The target was a helix-turn-helix transcriptional regulator from Comamonadaceae.

Target sequence: MKDVSEQQLAKAVGAAISKARVQCGLTQDQAAEALEIGPEAISRMERGVVVPSLARLVEFAELFKCPVETFFNKATGLTDDNANAIAQHLNKLSRADRQFVLELVEKTCEHLARK

Starting binder, a nanobody numbered sequentially along its chain: QVKLQESGGGLVQPGESLTLSCAVSVRNFIGYDLGWYRQAPGKQREMVASINGPGSTIYLDSVKGRFTVSRDNTKNTVKLQMNSLKPEDTAIYYCNAARVRFFEKTDYWGQGTQVTVSS

Predicted complex (target, then binder):
Amino acid sequence: MKDVSEQQLAKAVGAAISKARVQCGLTQDQAAEALEIGPEAISRMERGVVVPSLARLVEFAELFKCPVETFFNKATGLTDDNANAIAQHLNKLSRADRQFVLELVEKTCEHLARK
Amino acid sequence: QVKLQESGGGLVQPGESLTLSCAVSVRNFIGYDLGWYRQAPGKQREMVASINGPGSTIYLDSVKGRFTVSRDNTKNTVKLQMNSLKPEDTAIYYCNAARVRFFEKTDYWGQGTQVTVSS
Repeated sequence: MKDVSEQQLAKAVGAAISKARVQCGLTQDQAAEALEIGPEAISRMERGVVVPSLARLVEFAELFKCPVETFFNKATGLTDDNANAIAQHLNKLSRADRQFVLELVEKTCEHLARK
Repeated sequence: QVKLQESGGGLVQPGESLTLSCAVSVRNFIGYDLGWYRQAPGKQREMVASINGPGSTIYLDSVKGRFTVSRDNTKNTVKLQMNSLKPEDTAIYYCNAARVRFFEKTDYWGQGTQVTVSS
């Protein structure tokens, strides 16, 4: 609670945790039971009063079936369903093929941005 | 110690129904994905149905509409309602409980219960 920027980060992360929990269909009480913590602890982290530890963030991600980076997307300026969809396609490819697709995306974006 | 105990298997005629039940002795049951798998002789084991903590389900295409998986988080049980059974449903059915913690998947299996649909 010492720095406004840290408070804003805690609130952004907490909101992402809350959104992921609701999307997977768990109540705060159910998430608390699964992680063996108090429901007030879940509530405080979701409201941004407490910043979760790294281990806690991993536990949330595993419980909610989402990537741990999801909790940071709003805070980092990373967006959106399109970026995730592209990542899913790339994850199916070999390293060499992934690199080819990245070059194609770059060239296409450069071309389209000129117009 | 974690134990999974299936019950409800048996011999039935085509078109009949069975309910399989599995009692799952784990702490924090809500945190586990539960599932039913089956293995026919000479075939690989395949997932039949799964249900996560909140109740979201996934089914094998060939059983959709005939089978229903459910969980009771107060009794720590998972059930498989099997309607309109066919001879191709004959297999040993296994209960599974799985969870990932810190990047490690842990799963537990029951001993299986035989379901036989006469031809």

All structures and binding outcomes described here were predicted from models of the complex rather than measured.

## Mutant 1: positions 53 and 102

Two mutations were made in the starting binder: glycine 53 to valine and phenylalanine 102 to leucine. Gly53, in CDR2, had no stable contact. Phe102, in CDR3, lay against target Ala55 and Glu59 and made a backbone hydrogen bond to target Glu62.

The pair was predicted to strengthen binding, and the mutant became the parent sequence. Val53 reached target Leu26 and Leu63, while Leu102 kept the old contacts and added target Val58. Binder Arg101 gained bonds to target Leu35 and Glu36, and binder Pro54 exchanged target Gly25 and Leu26 for Lys65. Better hydrophobic packing probably helped, although neither mutation could be credited alone.

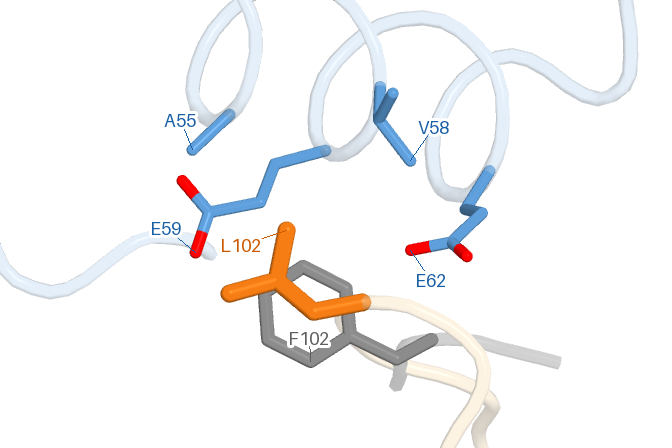
Phenylalanine 102 to leucine, with the old side chain gray, the new one orange, and target Ala55, Val58, Glu59 and Glu62 blue. Throughout, dashed lines are the polar contacts of just the one model drawn; the text counts only contacts that most of the models share.

## Mutant 2: positions 28 and 30

In CDR1, asparagine 28 to lysine was combined with isoleucine 30 to phenylalanine. Asn28 had touched target Glu33 and Ala34 and hydrogen-bonded to Glu36; Ile30 had rested on target Leu26, Gln30, Glu33 and Ala34.

Binding was predicted to weaken greatly, so the parent sequence was kept. The mutant could not be placed reliably on the target, leaving no contacts to explain the loss. The aromatic ring may have been too bulky for the isoleucine's site.

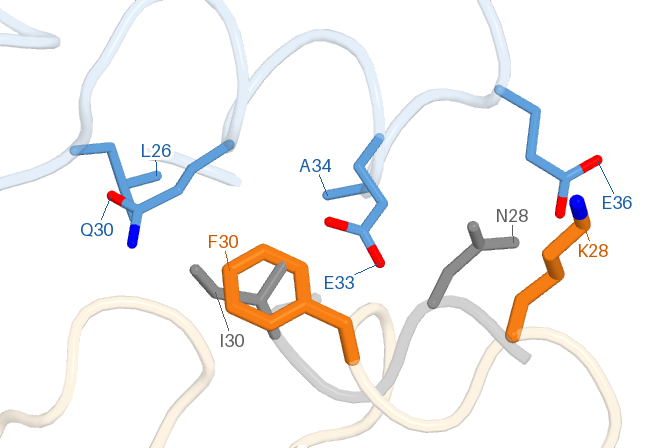
Isoleucine 30 to phenylalanine and asparagine 28 to lysine, with target Leu26, Gln30, Glu33, Ala34 and Glu36.

## Mutant 3: positions 28 and 101

Asparagine 28 to aspartate, beside target Glu36, was paired with arginine 101 to serine in CDR3. Arg101 had formed salt bridges with target Glu36 and Glu59 and a hydrogen bond to the target Leu35 backbone, despite lying near the target's positive Arg56.

These mutations were predicted to weaken binding severely and were discarded. No dependable complex emerged. Adding a negative charge and removing a positive one plausibly suited this acidic surface poorly.

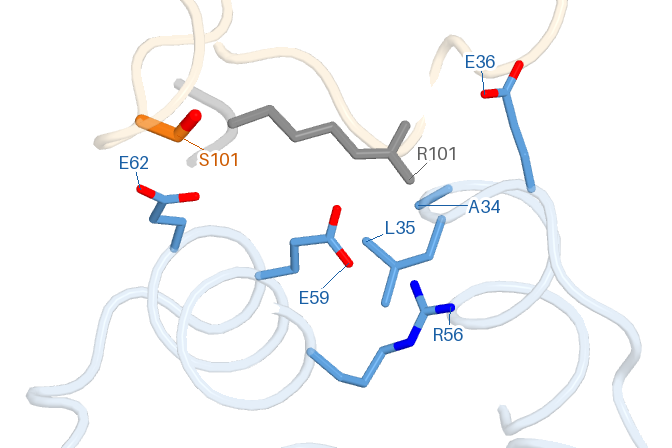
Arginine 101 to serine, overlaid on the parent's pose, with target Leu35, Glu36, Arg56 and Glu59.

## Mutant 4: positions 52 and 101

This mutant carried asparagine 52 to aspartate and arginine 101 to asparagine. Asn52, in CDR2, had touched target Lys65, and Arg101 had bridged target Glu36 and Glu59.

A large weakening of binding was predicted, and the parent sequence stood. The binding geometry was uncertain, but asparagine is short and neutral and probably could not replace arginine between the glutamates.

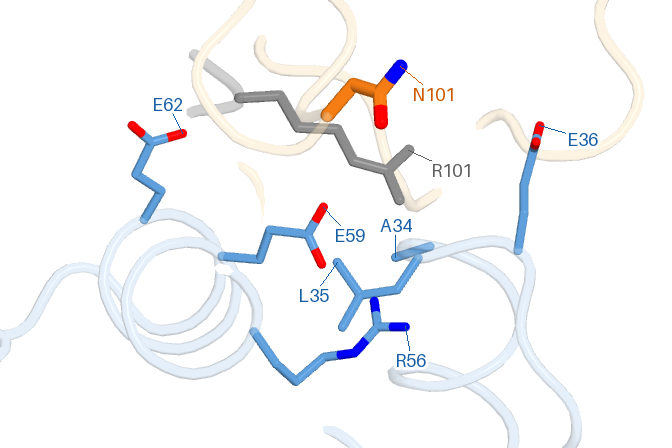
Arginine 101 to asparagine, with target Leu35, Glu36, Arg56 and Glu59.

## Mutant 5: positions 31 and 99

Glycine 31 to threonine in CDR1 accompanied arginine 99 to aspartate in CDR3. Gly31 had only grazed target Ala34 and Leu63, whereas Arg99 had hydrogen-bonded to the backbone of that alanine.

The combination was predicted to weaken binding sharply and was dropped. Without a trustworthy model, the cause remained conjectural: threonine might have crowded the interface, or aspartate might have been repelled by the target's acidic residues.

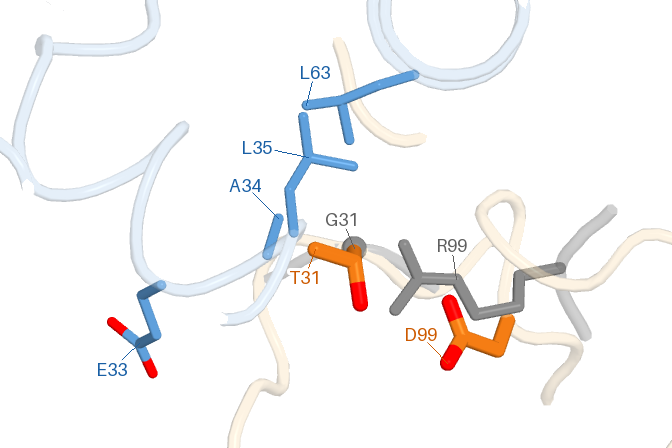
Arginine 99 to aspartate and glycine 31 to threonine, overlaid on the parent's pose, with target Glu33, Ala34, Leu35 and Leu63.

## Mutant 6: positions 28, 99 and 101

The mutations were asparagine 28 to aspartate, arginine 99 to lysine and arginine 101 to lysine. Asn28 had bonded to target Glu36, Arg99 to target Ala34, and Arg101 to target Leu35, Glu36 and Glu59.

Predicted binding was much weaker, and none was retained. New contacts could not be assigned with confidence. Lysine preserves charge but lacks arginine's branched array of hydrogen-bond donors, which may have mattered; repulsion between Asp28 and target Glu36 was also possible.

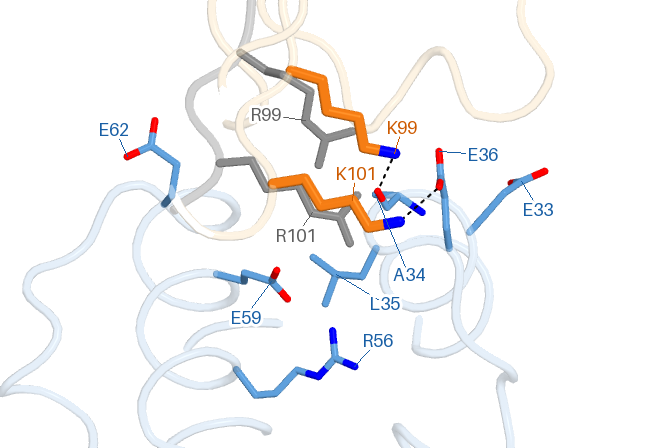
Arginine 101 to lysine and arginine 99 to lysine, with target Ala34, Leu35, Glu36 and Glu59.

## Mutant 7: positions 27 and 99

Arginine 27 to lysine in CDR1 was tested with arginine 99 to valine. In the parent sequence, Arg27 merely brushed target Glu36, and Arg99 bonded to the target Ala34 backbone.

Binding was predicted to stay about the same, and the parent sequence was kept. Neither new residue held a contact. Binder Asn28 moved its hydrogen bond from target Glu36 to the Ala34 backbone, and binder Arg101 lost its salt bridge to target Glu36. Arg99's bond therefore appeared dispensable, perhaps because Asn28 compensated.

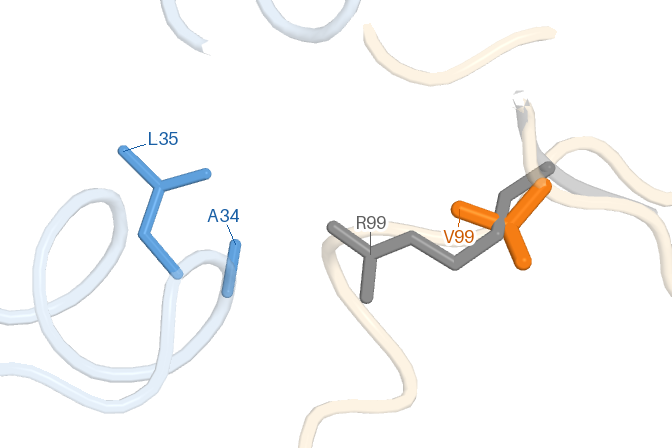
Arginine 99 to valine, with target Ala34 and Leu35.

## Mutant 8: positions 28 and 103

Asparagine 28 to alanine was joined by phenylalanine 103 to leucine in CDR3. Asn28 had touched target Glu33 and Ala34 and bonded to Glu36. Phe103 had leaned on target Val58 and made a backbone hydrogen bond to Glu62.

Together they were predicted to strengthen binding, giving a new parent sequence. Ala28 sat against target Ala34 and Glu36, Leu103 kept only the backbone bond, and binder Ile30 lost target Leu26. These reduced contacts did not explain the gain, but suggested that neither original side chain was essential.

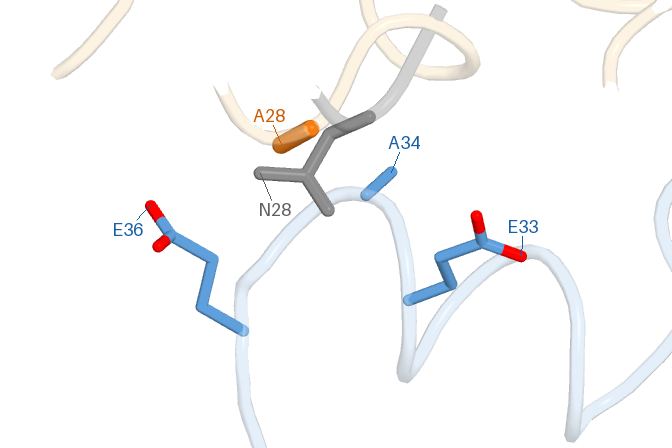
Asparagine 28 to alanine, with target Glu33, Ala34 and Glu36.

## Mutant 9: positions 99, 100 and 102

CDR3 received arginine 99 to lysine, valine 100 to threonine and leucine 102 to phenylalanine. Arg99 had bonded to target Ala34, Val100 had touched target Glu62, and Leu102 had covered target Ala55, Val58 and Glu59.

The set was predicted to weaken binding and was not adopted. All the new residues preserved their predecessors' contacts, but neighboring Arg101 lost its hold on target Leu35 and Glu36. The cost may thus have been indirect, arising from a shift in that arginine.

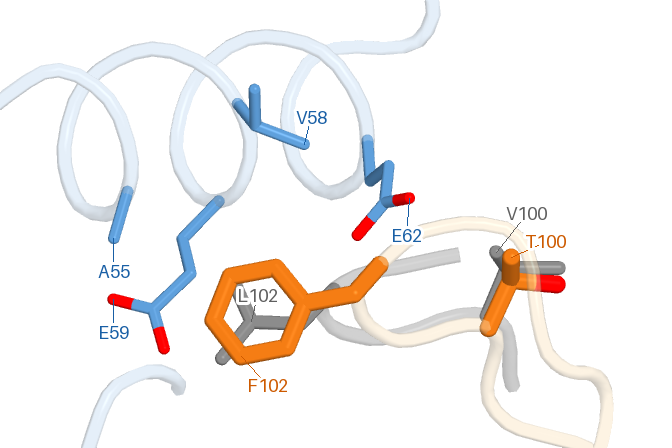
Leucine 102 to phenylalanine and valine 100 to threonine, with target Ala55, Val58, Glu59 and Glu62.

## Mutant 10: positions 55, 98 and 100

This mutant combined glycine 55 to asparagine in CDR2 with alanine 98 to asparagine and valine 100 to isoleucine in CDR3. Only Val100 had consistently touched the target, at Glu62.

Stronger binding was predicted, and all three mutations entered the parent sequence. Ile100 still met target Glu62, neither asparagine made a lasting contact, and binder Pro54 regained target Gly25 and Leu26. The larger isoleucine or a subtle adjustment of the loops could have been responsible.

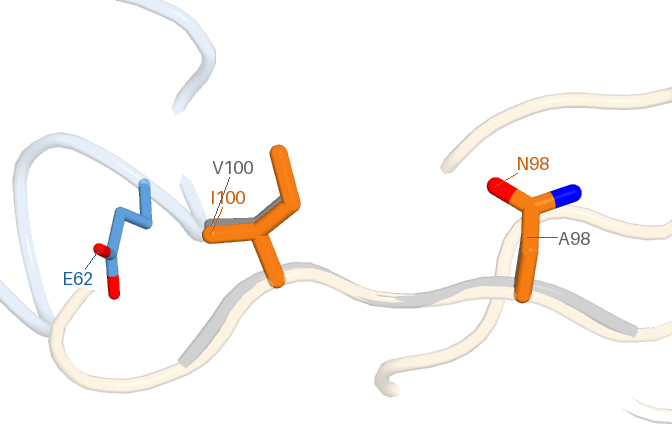
Valine 100 to isoleucine and alanine 98 to asparagine, with target Glu62.

## Mutant 11: positions 52 and 56

Asparagine 52 to lysine and serine 56 to threonine were introduced into CDR2. In the current parent sequence, neither residue engaged the target steadily.

Predicted binding was essentially unchanged, and the mutations were not carried forward. The replacements also made no stable contact, which probably explained why even an added charge mattered little.

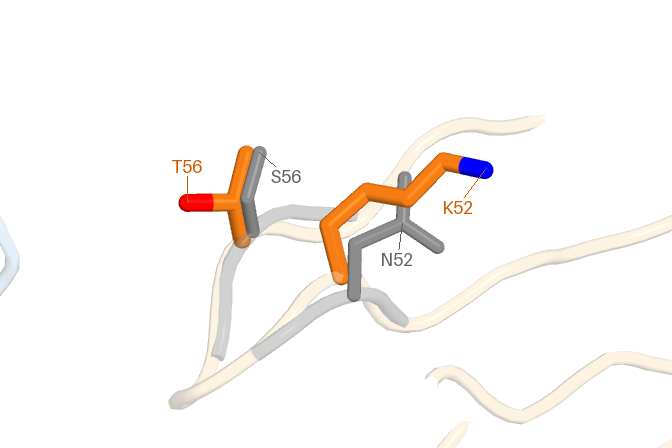
Asparagine 52 to lysine and serine 56 to threonine, with no target residue near enough to be drawn.

## Mutant 12: positions 27, 30 and 102

The mutations were arginine 27 to serine, isoleucine 30 to proline and leucine 102 to glutamine. In this parent sequence, Arg27 formed a salt bridge with target Glu36, Ile30 touched target Gln30, Glu33 and Ala34, and Leu102 covered target Ala55, Val58 and Glu59.

They were predicted to weaken binding markedly and were set aside. Ser27 scarcely reached target Glu36, and Pro30 lost target Ala34. Gln102 hydrogen-bonded to target Glu59 but gave up Ala55 and Val58. Binder Pro54 slipped from target Gly25 and Leu26 to Lys65, and binder Arg101 lost its packing against target Glu59. Several losses probably contributed.

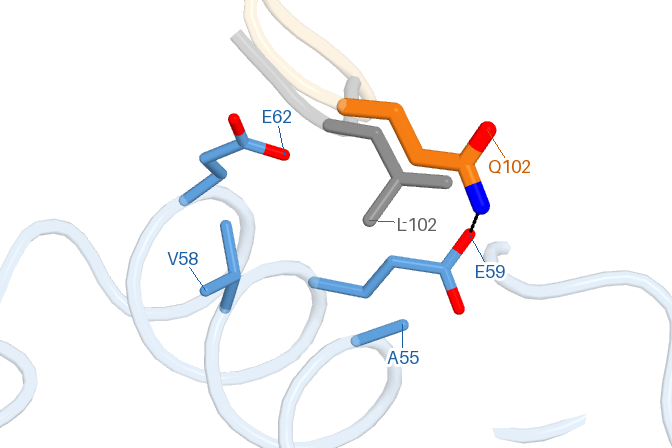
Leucine 102 to glutamine, with target Ala55, Val58, Glu59 and Glu62.

## Mutant 13: positions 27 and 33

Arginine 27 to serine was next paired with aspartate 33 to leucine. These CDR1 residues had formed salt bridges with target Glu36 and Lys65, respectively.

The prediction was for far weaker binding, so the parent sequence remained. Ser27 made only glancing contact with target Glu36, Leu33 found no steady partner, and binder Pro54 lost target Leu26. The loss of charge pairing was the likely cause, though each bridge's share was unresolved.

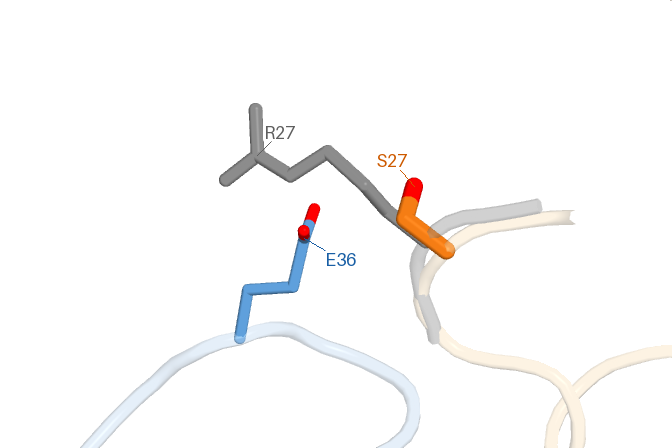
Arginine 27 to serine, with target Glu36.

## Mutant 14: positions 100 and 102

Isoleucine 100 to tyrosine was combined with leucine 102 to asparagine. Ile100 had rested on target Glu62, and Leu102 on target Ala55, Val58 and Glu59.

The pair was predicted to leave binding much as it was, and the parent sequence was retained. Tyr100 still touched target Glu62. Asn102 kept the backbone bond to that residue and traded target Ala55 and Val58 for a hydrogen bond to Glu59. Both positions seemed tolerant, although a gain at one could have masked a loss at the other.

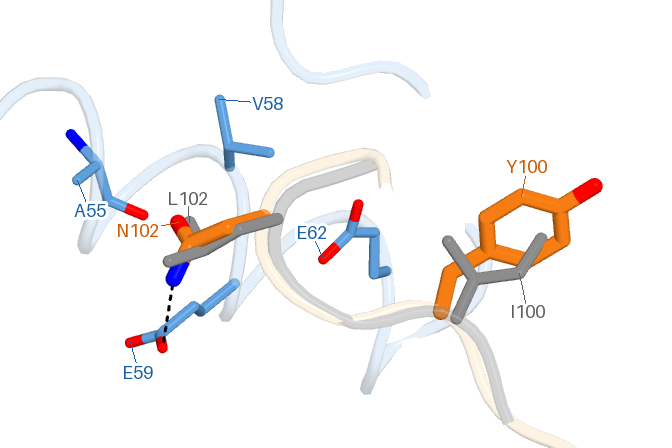
Leucine 102 to asparagine and isoleucine 100 to tyrosine, with target Ala55, Val58, Glu59 and Glu62.

## Mutant 15: positions 33, 54 and 103

This mutant carried aspartate 33 to glutamine, proline 54 to aspartate and leucine 103 to tyrosine. Asp33 had paired with target Lys65, Pro54 in CDR2 had lain across target Cys24, Gly25 and Leu26, and Leu103 had made a backbone bond to target Glu62.

Binding was predicted to weaken greatly, and the mutant was discarded. Gln33 lost the salt bridge, and Asp54 touched only target Cys24. Tyr103 added target Val58 and binder Ile30 recovered target Leu26, but these gains apparently could not offset the losses.

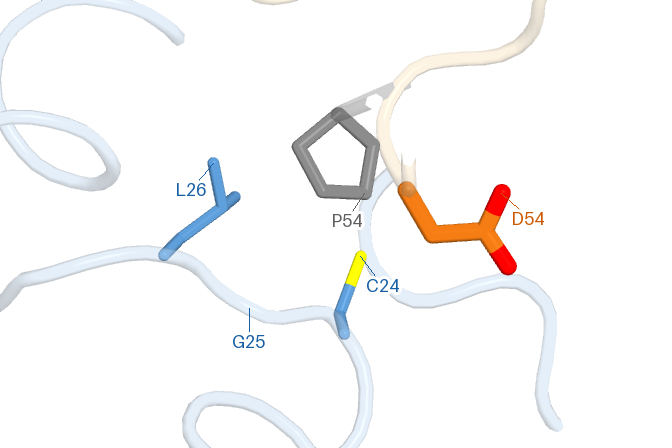
Proline 54 to aspartate, with target Cys24, Gly25 and Leu26.

## Mutant 16: positions 27 and 54

Arginine 27 to tyrosine accompanied proline 54 to valine. Arg27 had paired with target Glu36, and Pro54 had covered target Cys24 through Leu26, where a helix gives way to a loop.

These mutations were predicted to weaken binding substantially and were not kept. Tyr27 touched target Glu36 without a salt bridge, and Val54 reached only target Cys24. Proline's compact ring may have fitted in a way that valine could not, although the lost charge may also have counted.

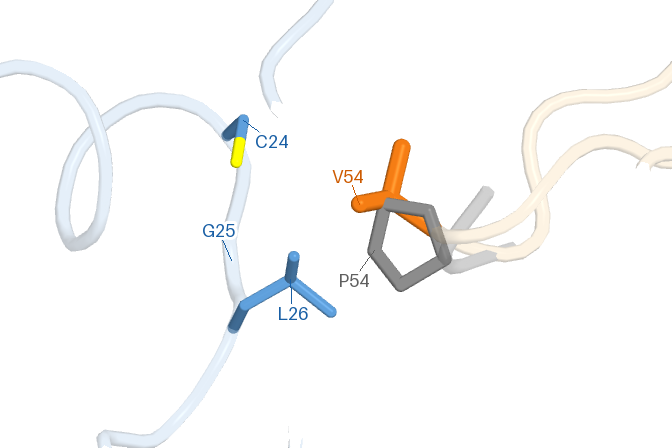
Proline 54 to valine, with target Cys24, Gly25 and Leu26.

## Mutant 17: positions 54 and 101

Proline 54 to glutamine was tested with arginine 101 to tyrosine. Pro54 had covered target Cys24 through Leu26, while Arg101 had engaged target Leu35, Glu36 and Glu59.

Much weaker binding was predicted, leaving the parent sequence in place. Gln54 touched target Cys24 and bonded to the target Phe64 backbone; Tyr101 touched and hydrogen-bonded to target Glu59. The new hydrogen bonds seemed poor substitutes for proline's packing and arginine's salt bridges.

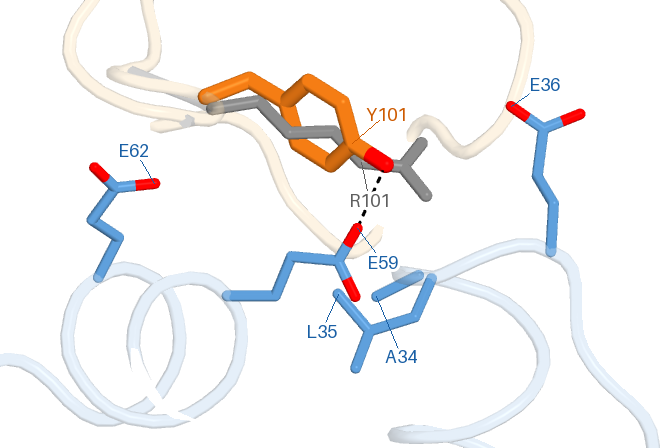
Arginine 101 to tyrosine, with target Leu35, Glu36 and Glu59.

## Mutant 18: positions 33 and 99

Aspartate 33 to asparagine was paired with arginine 99 to leucine. Asp33 had formed the salt bridge with target Lys65, and Arg99 had bonded to the target Ala34 backbone.

The pair was predicted to weaken binding severely and was dropped. No reliable arrangement of the complex was found. Because valine had been tolerated at position 99 in mutant 7, neutralizing Asp33 was the likelier cause, although it was never tested alone.

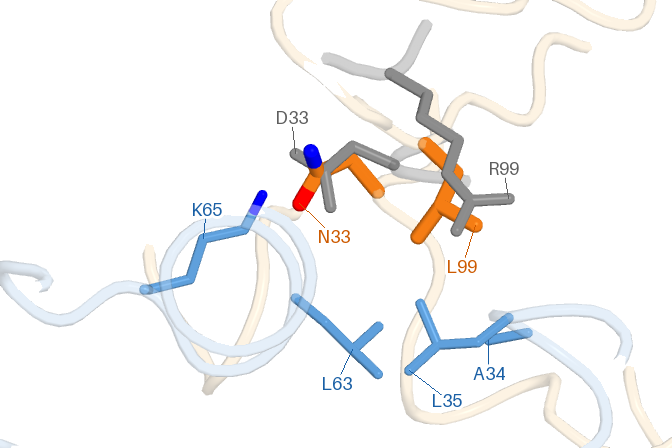
Arginine 99 to leucine and aspartate 33 to asparagine, with target Ala34, Leu35, Leu63 and Lys65.

## What the predictions favored

The best design was mutant 10, which was predicted to bind far more strongly than the starting nanobody, through a confidently modeled interface. It had acquired Ala28, Val53, Asn55, Asn98, Ile100, Leu102 and Leu103.

Final sequence: QVKLQESGGGLVQPGESLTLSCAVSVRAFIGYDLGWYRQAPGKQREMVASINVPNSTIYLDSVKGRFTVSRDNTKNTVKLQMNSLKPEDTAIYYCNANRIRLLEKTDYWGQGTQVTVSS

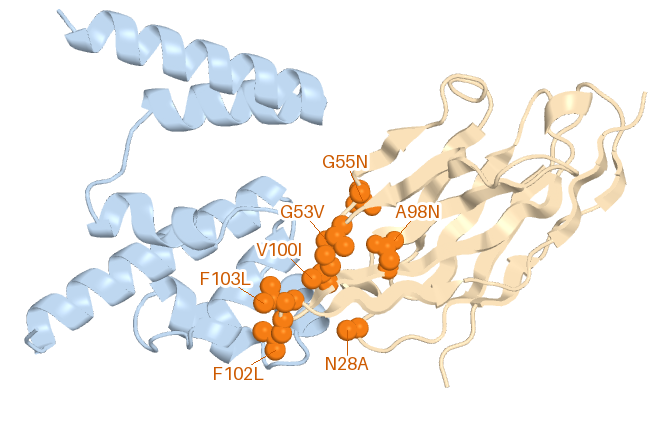
The final complex, with the target pale blue, the binder pale orange and the side chains that differ from the start as orange spheres.

Because mutations always came in groups, preferences at single positions remained inferences. The predictions most consistently favored arginine at binder position 101, between target Glu36 and Glu59; aspartate at 33, opposite target Lys65; proline at 54, against target Cys24 through Leu26; and isoleucine at 30, on the target helix bearing Gln30, Glu33 and Ala34. Every mutant that replaced one of these was predicted to bind far more weakly. A positive residue at binder position 27, near target Glu36, also appeared preferable.

Around this core, the predictions favored modest aliphatic side chains at binder positions 28, 53, 100, 102 and 103, with backbone hydrogen bonds from the last two to target Glu62. There was some latitude, since Val99 was tolerated in one mutant and Tyr100 with Asn102 in another. The changes to avoid were acidic residues at binder positions 28 and 99, near the target's glutamates, and any exchange of the core salt bridges or proline packing for neutral hydrogen bonds.